# Mutating an antibody Fv against Psychrosphaera acylphosphatase

The target, acylphosphatase from Psychrosphaera: MKTYKYIVTGKVQGVWFRKNTKQIATQLGMTGYANNLVTGQVKVMATGTDEQHKELKAFLHVGSENAEVQTVDTEEMPQTSFEDFTTG

The starting Fv, numbered sequentially along each chain: VH: EVKLVESGGGLVQPGGSRKLSCAASGFTFSNYNMAWVRQAPGKGPEWVAFIKSDGSEKYYADTVTGRFTISRENAKNTLYLEMSSLRSEDTAMYYCARPLLGESPHRFIYYWGQGTSVTVSS VL: DVVMTQTPLSLPVSLGDQASISCRSSQSLVHSNGNTFLHWYLQKPGQSPKLLIYKVSVLQSGVPDRFSGSGSGTDFTLKISRVEAEDLGVYFCSQSLSYPQTFGGGTKLEIK

Predicted complex (target, then binder):
């Protein structure tokens, strides 16, 4: 189990991106959160297996129907336990 | 680890029938839409059939409509392809295919199974 | 259905060469949200296809950075900066803008 931070840049706020990320991450079996940043980006923190992270990252690049994702900056973080997957 | 293992292929005469199976493991099968994709020798892959995660909707390529039926048993983690009225142009490697998770119309095949060979020959 | 056309059909190379594979779609792969749904798969000898690049230029995890993808609209290119033996096989481009996903006919990368 590893924890990664994903900073998602693009048209990603106000387009249901966080809601879709929560749905996908939960279905994958991951825990963490997806939060809007004041910069217009979305910060995603997720804990899961390497395979779960590969699929989550592919989803983050595809995005929700109206999202336009330019970049997904990925950084490994100290392993962190979360109760569930939330949005903020 | 994700595994998709197809079985049920082999040699069959034109007009014959076959039922392919795909055993899925390493993921929550009932969350994923699934597909069958085939690849004729020396050719690119061709989508054949698609089924929603709950089995509620099924879609087929025009080349197989009316002859092939996709189905799934979520309790057994198994995907099926029933093929009838087989033709020589159905000769291919048949792959169980798992699209990217979610309901986006833009999801693409993310994992491919090992494949099972079907040869239709007189 | 969206038709995907690849060139060349066969690309003989020496190890260490640069390689370039072209893919053309019968319609634009750009979604109204600005995303371009063009992907590449590699099928090594005796194996099933595996995802290599998605959304034109995003490398799947574990894919070396000698691979790159580019292009826009209907014209796309896969490049390998220095071909290694593990890169040999058949490359397929594919689109997922319009259902169903469709694939090119493939380009076989092989030793001269």
């Amino acid at each position: 189990m590893k924890t990664y931070k994903y900073i998602v840049t693009g048209k990603v706020q106000g387009v249901w991106f966080r809601k879709n990320t929560k749905q996908i991450a939960t279905q994958l079996g991951m825990t963490g959160y997806a939060n809007n940043l004041v910069t217009g980006q979305v910060k995603v923190m997720a804990t899961g297996t390497d395979e779960q992270h590969k699929e989550l990252k592919a989803f983050l690049h595809v995005g929700s129907e109206n999202a336009e994702v330019q970049t997904v900056d990925t950084e490994e973080m100290p392993q962190t336990s979360f109760e569930d997957f939330t949005t903020g | 680890e994700v595994k998709l293992v197809e079985s049920g292929g082999g040699l069959v005469q034109p007009g014959g029938s076959r039922k392919l199976s795909c055993a899925a493991s390493g993921f929550t099968f009932s969350n994923y839409n699934m597909a069958w994709v085939r690849q004729a020798p020396g050719k690119g892959p061709e989508w054949v059939a698609f089924i929603k995660s709950d089995g509620s909707e099924k879609y087929y390529a025009d080349t197989v409509t009316g002859r092939f039926t996709i189905s799934r048993e979520n309790a057994k983690n198994t995907l099926y392809l029933e093929m009838s009225s087989l033709r020589s142009e159905d000769t291919a490697m048949y792959y169980c295919a798992r699209p990217l998770l979610g309901e986006s119309p833009h999801r693409f095949i993310y994992y491919w199974g090992q494949g099972t060979s079907v040869t239709v020959s007189s | 259905d969206v038709v995907m056309t690849q060139t060349p059909l066969s690309l003989p190379v020496s190890l260490g060469d640069q390689a370039s594979i072209s893919c053309r779609s019968s319609q634009s792969l750009v979604h109204s949200n600005g995303n371009t749904f063009l992907h590449w798969y590699l099928q090594k000898p005796g194996q099933s296809p595996k995802l290599l690049i998605y959304k034109v230029s995003v490398l799947q995890s574990g894919v070396p950075d000698r691979f790159s993808g580019s292009g826009s609209g209907t014209d796309f290119t896969l490049k390998i900066s220095r071909v290694e033996a593990e890169d040999l096989g058949v490359y397929f481009c594919s689109q997922s803008l319009s259902y169903p996903q469709t694939f090119g006919g493939g380009t076989k990368l092989e030793i001269k």

All structures and binding outcomes here are predicted from modelled complexes, not measured.

## VH Y111→H / VL G34→Y / VL V58→N

Q: VH Y111 hydrogen-bonds to target E51, VL G34 grazes target E68, and VL V58 rests against target H61. Do these mutations tend to improve or spoil binding?

A: They are predicted to spoil it, so the starting design remains the reference. The variant cannot be placed reliably on the target, leaving the cause unclear.

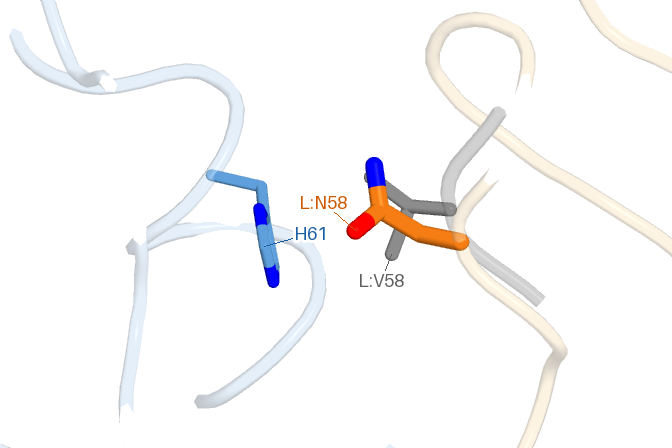
VL V58→N beside target H61, with the old side chain gray, the new one orange and target residues blue. Throughout, dashed lines are the polar contacts of just the one model drawn; some don't hold up in repeat predictions, and the text doesn't count them.

## VH P99→F / VL S96→T

Q: Neither loop residue makes lasting contact with the target. Is this variant likely to gain or lose affinity?

A: It is predicted to gain, and becomes the reference. Neither replacement holds a target contact either, so any benefit may come indirectly, through loop shape.

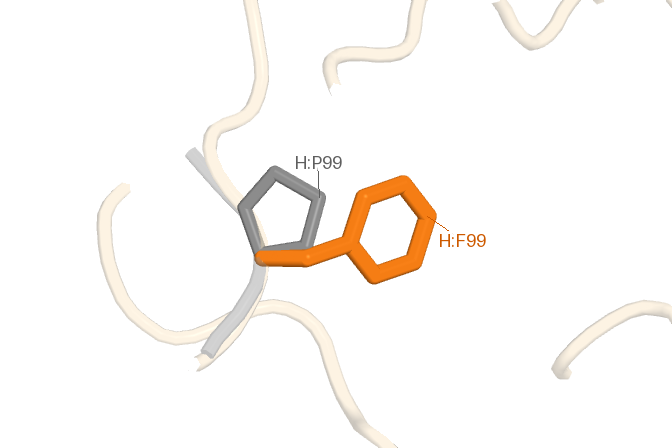
VH P99→F, with no target residue near enough to draw.

## VH R107→L

Q: VH R107, in CDR-H3, has no stable target partner. Does leucine bind better or worse?

A: Better, by prediction, and it is carried forward. It only brushes target V62, but VH V2 and Y111 now nestle against target E51. VH L100 leaves target V62, and VH L101 loses a backbone hydrogen bond to target E55. Removing a charge near a nonpolar patch may help.

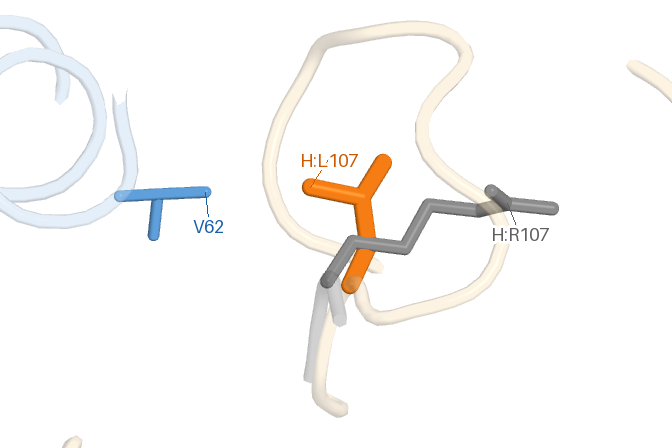
VH R107→L beside target V62.

## VL Y54→K / VL V58→I

Q: Framework residue VL Y54 lies against target A58 and H61, and VL V58 shares that histidine. Would you call this variant stronger or weaker?

A: Much weaker in the model, with no dependable placement. Lysine may be a poor substitute for a flat ring here, though its effect is not isolated.

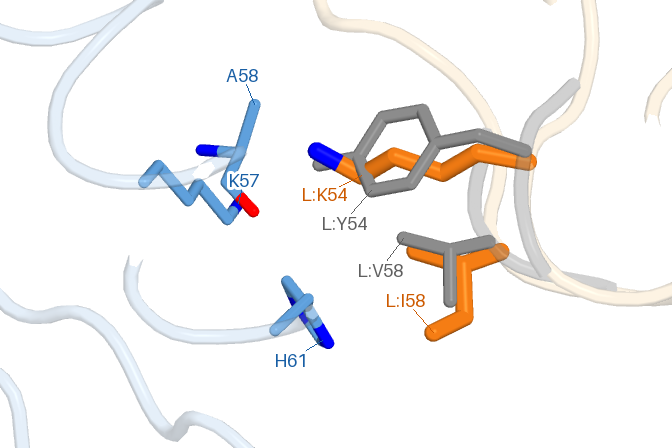
VL Y54→K / VL V58→I laid onto the earlier pose, near target K57, A58 and H61.

## VL N35→D

Q: VL N35, in CDR-L1, hydrogen-bonds to the backbone of target A67. Is binding up, down or flat?

A: Predicted binding is down. Aspartate cannot donate that bond and puts a negative charge near target E68, which probably repels it.

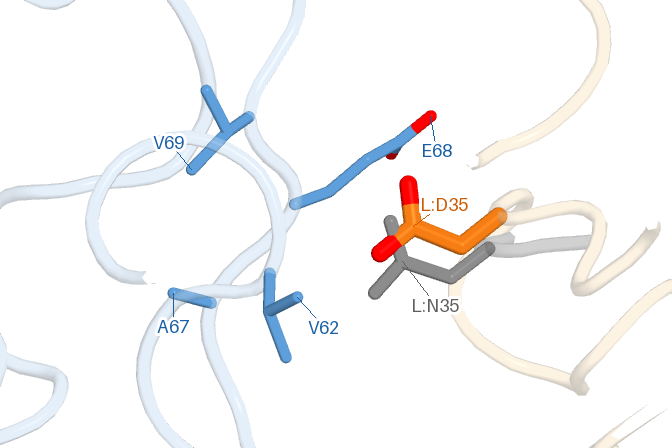
VL N35→D near target V62, A67, E68 and V69.

## VH L101→G / VL V58→I

Q: VH L101 covers target I24, Q27 and L28, while VL V58 meets target H61. Does this pair improve or spoil binding?

A: The model says it spoils it. Isoleucine keeps the histidine contact, but glycine only skims target I24, E55 and F59. VH Y32 and Y110 also lose hydrogen bonds. Despite some new contacts elsewhere, losing leucine's nonpolar bulk is the likelier cause.

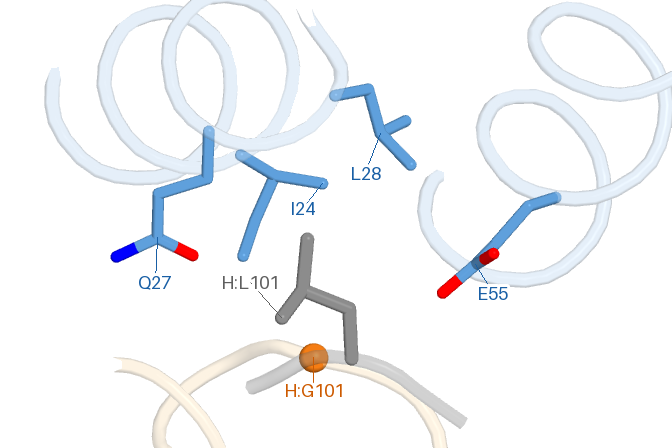
VH L101→G near target I24, Q27, L28 and E55.

## VL Y54→M / VL S61→D

Q: VL Y54 contacts target A58 and H61, and VL S61 adjoins target K54. Is affinity likely to rise or fall?

A: It is expected to fall. Methionine reaches the same partners and aspartate forms a salt bridge with target K57, but VH Y110 shifts from target K54 and E55 toward A58. A flexible side chain may support this surface less well than a ring.

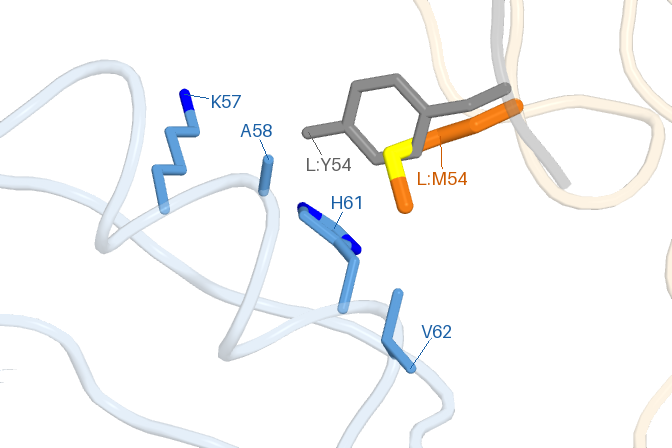
VL Y54→M near target K57, A58, H61 and V62.

## VH G102→T / VL S61→D

Q: VH G102 lightly touches target I24, and VL S61 sits against target K54. Does this variant bind better or worse than the reference?

A: Worse, as modelled. Aspartate again pairs with target K57, and VH E103 gains a hydrogen bond to target Q23. Threonine makes only glancing contacts. These changes do not explain the drop, though CDR-H3 may need glycine's flexibility.

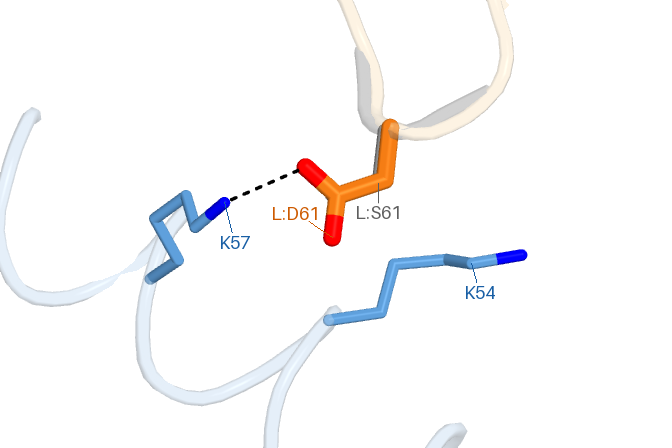
VL S61→D beside target K54 and K57.

## VH Y110→F / VL V30→L / VL S61→D

Q: VH Y110 hydrogen-bonds to target K54's backbone and leans on target E55. VL V30 has no regular partner, and VL S61 touches target K54. Is the result stronger or weaker?

A: Stronger in the prediction, making this the reference. Phenylalanine gives up the hydrogen bond but spans target K54, E55 and A58. Aspartate bridges to target K57, VL Q60 joins in against target K54, and VL L30 stays uninvolved. Closer packing and charge pairing may both help, but no mutation earns sole credit.

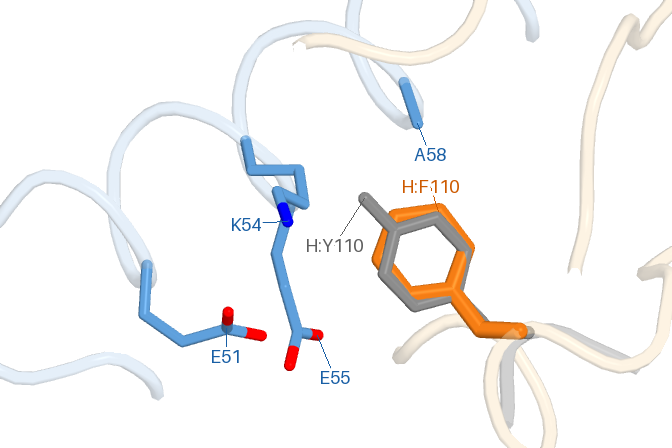
VH Y110→F near target E51, K54, E55 and A58.

## VH N31→S / VH L101→P

Q: VH N31 now just grazes target Q27, while VH L101 covers target I24, Q27 and L28. Does binding go up, go down or stay flat?

A: Far down, by prediction. The serine's backbone hydrogen-bonds to target Q27, and proline meets target I24, L28 and E55. However, VH V2 and Y111 lose their packing against target E51, and VH F108 leaves target V62. Proline's rigid backbone may distort CDR-H3.

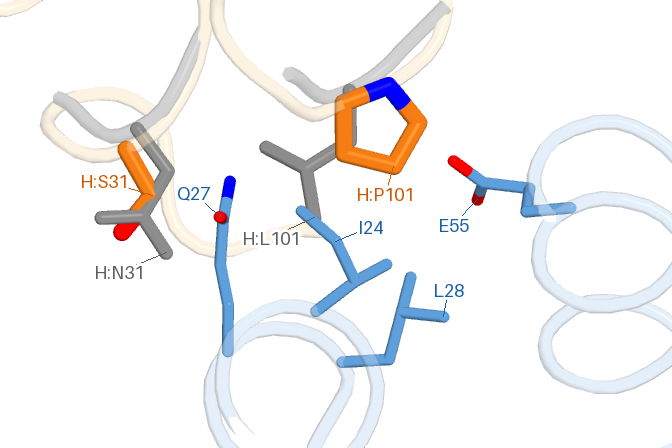
VH N31→S / VH L101→P near target I24, Q27, L28 and E55.

## VL Y54→A / VL Q60→N

Q: VL Y54 lies across target A58 and H61, and VL Q60 presses against target K54. Does shortening both improve or spoil binding?

A: It is predicted to spoil it badly, and no trustworthy arrangement emerges. Removing the ring plausibly leaves a gap, though asparagine may contribute too.

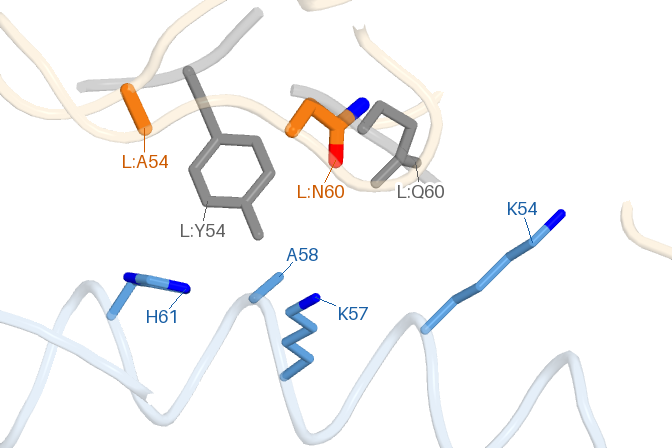
VL Y54→A / VL Q60→N near target K54, K57, A58 and H61.

## VH N31→Y / VL N35→W

Q: VH N31 brushes target Q27, and VL N35 now only skims target H61, V62 and A67. Is affinity likely to be gained or lost?

A: Lost, the model suggests. Tyrosine settles against target Q27, while tryptophan contacts target V69 and Q70 and hydrogen-bonds to the former's backbone. VL N33 loses its bond to target E65's backbone, so the added bulk may displace CDR-L1.

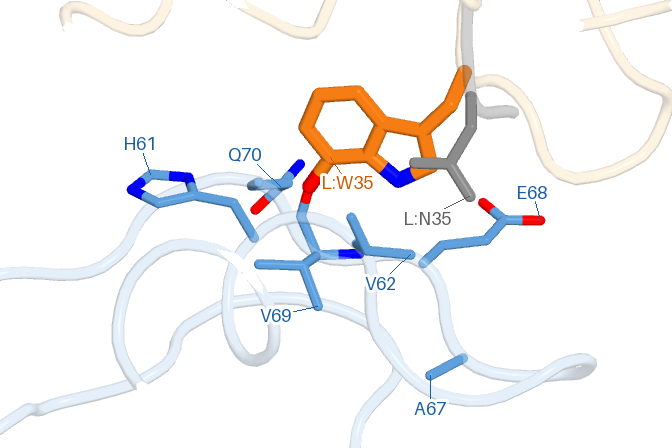
VL N35→W near target H61, A67, E68, V69 and Q70.

## VH L100→E / VH L101→Y

Q: VH L100 rests on target A58, and VH L101 on target I24, Q27 and L28. Does this variant bind better or worse?

A: Far worse in the prediction, with no reliable binding geometry. Glutamate brings charge to a nonpolar spot near acidic target E55, and tyrosine may not fit leucine's space. Either could be responsible.

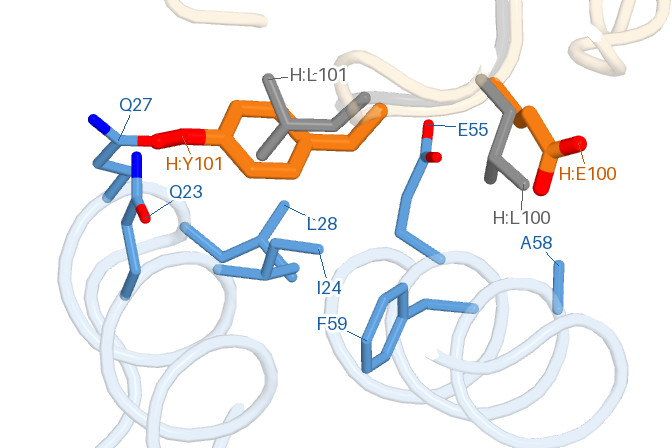
VH L100→E / VH L101→Y near target I24, Q27, L28, E55 and A58.

## VL Q60→W

Q: VL Q60, in CDR-L2, lies alongside target K54. Does tryptophan make a stronger or weaker binder?

A: A much weaker one, as computed. Its ring sits against target A58 and H61 instead. VH Y32 and F110 lose interactions with target E55, and VH Y111 its packing against target E51. The large ring appears to push the Fv into a poorer position.

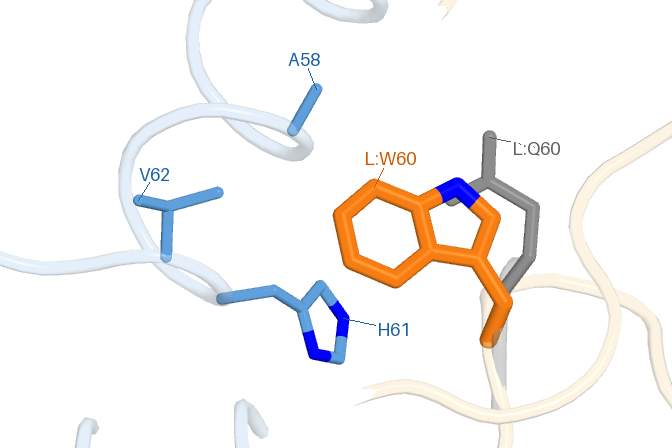
VL Q60→W near target A58, H61 and V62, with the old binder laid onto the new pose.

## VH R98→K / VL K55→F

Q: VH R98 forms a salt bridge with target E55, and VL K55 hydrogen-bonds to target H61's backbone. Up, down or flat?

A: Down, in the model. Lysine preserves the bridge, while phenylalanine trades the hydrogen bond for contact with target H61 and V62. VH F108 leaves target V62, and VL N33 loses its bond to target E65. These losses may outweigh new contacts from VH L100 and L101 to target E55.

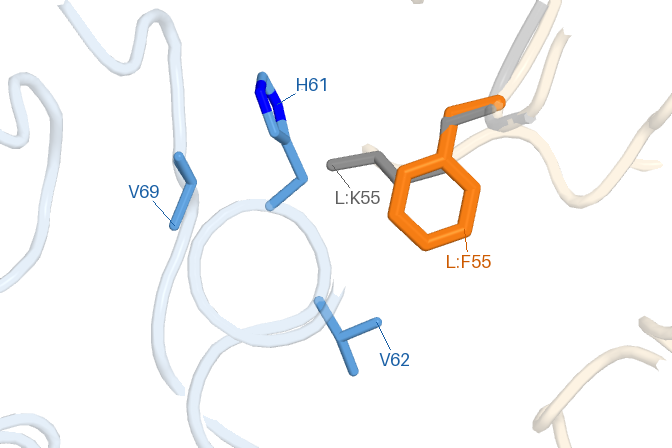
VL K55→F near target H61, V62 and V69.

## What this target wants

The best design carries VH P99→F / VH R107→L / VH Y110→F / VL V30→L / VL S61→D / VL S96→T, and is predicted to bind far better than the starting Fv.

Its sequence: VH: EVKLVESGGGLVQPGGSRKLSCAASGFTFSNYNMAWVRQAPGKGPEWVAFIKSDGSEKYYADTVTGRFTISRENAKNTLYLEMSSLRSEDTAMYYCARFLLGESPHLFIFYWGQGTSVTVSS VL: DVVMTQTPLSLPVSLGDQASISCRSSQSLLHSNGNTFLHWYLQKPGQSPKLLIYKVSVLQDGVPDRFSGSGSGTDFTLKISRVEAEDLGVYFCSQTLSYPQTFGGGTKLEIK

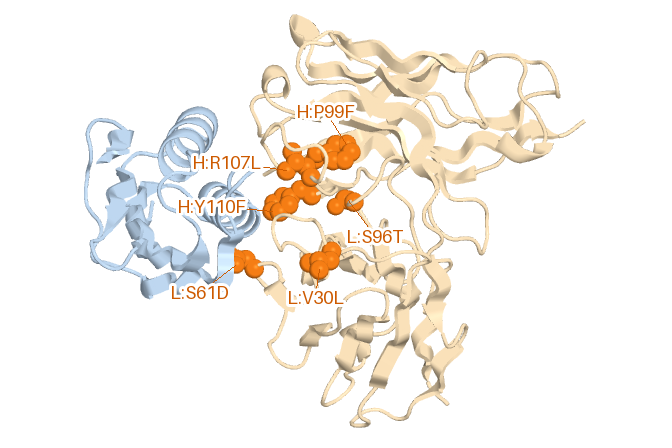
The whole final complex, with the target pale blue, the binder pale orange and mutated side chains as orange spheres.

The predictions favor nonpolar coverage of the target's helices: VH L101 against target I24, Q27 and L28, VH L100 against target A58, VH F108 against target V62, and VH F110 across target K54, E55 and A58. They favor keeping the ring of VL Y54 against target A58 and H61. Every variant replacing VL Y54 or VH L101 fares worse, although each carries a second mutation.

Polar partners complete the modelled interface. VH R98 and Y32 engage target E55, VH Y111 bonds to target E51, and VL N33 and K55 bond to the target backbone at E65 and H61. VL D61 pairs with target K57, though that bridge alone does not ensure improvement. At VH 107, leucine is preferred to arginine.

The predictions argue against negative charge at VL 35 near target E68, against tryptophan at VL 60, and, less certainly, against bulk at VL 35 or charge at VH 100. New contacts often fail to pay when established ones are disturbed.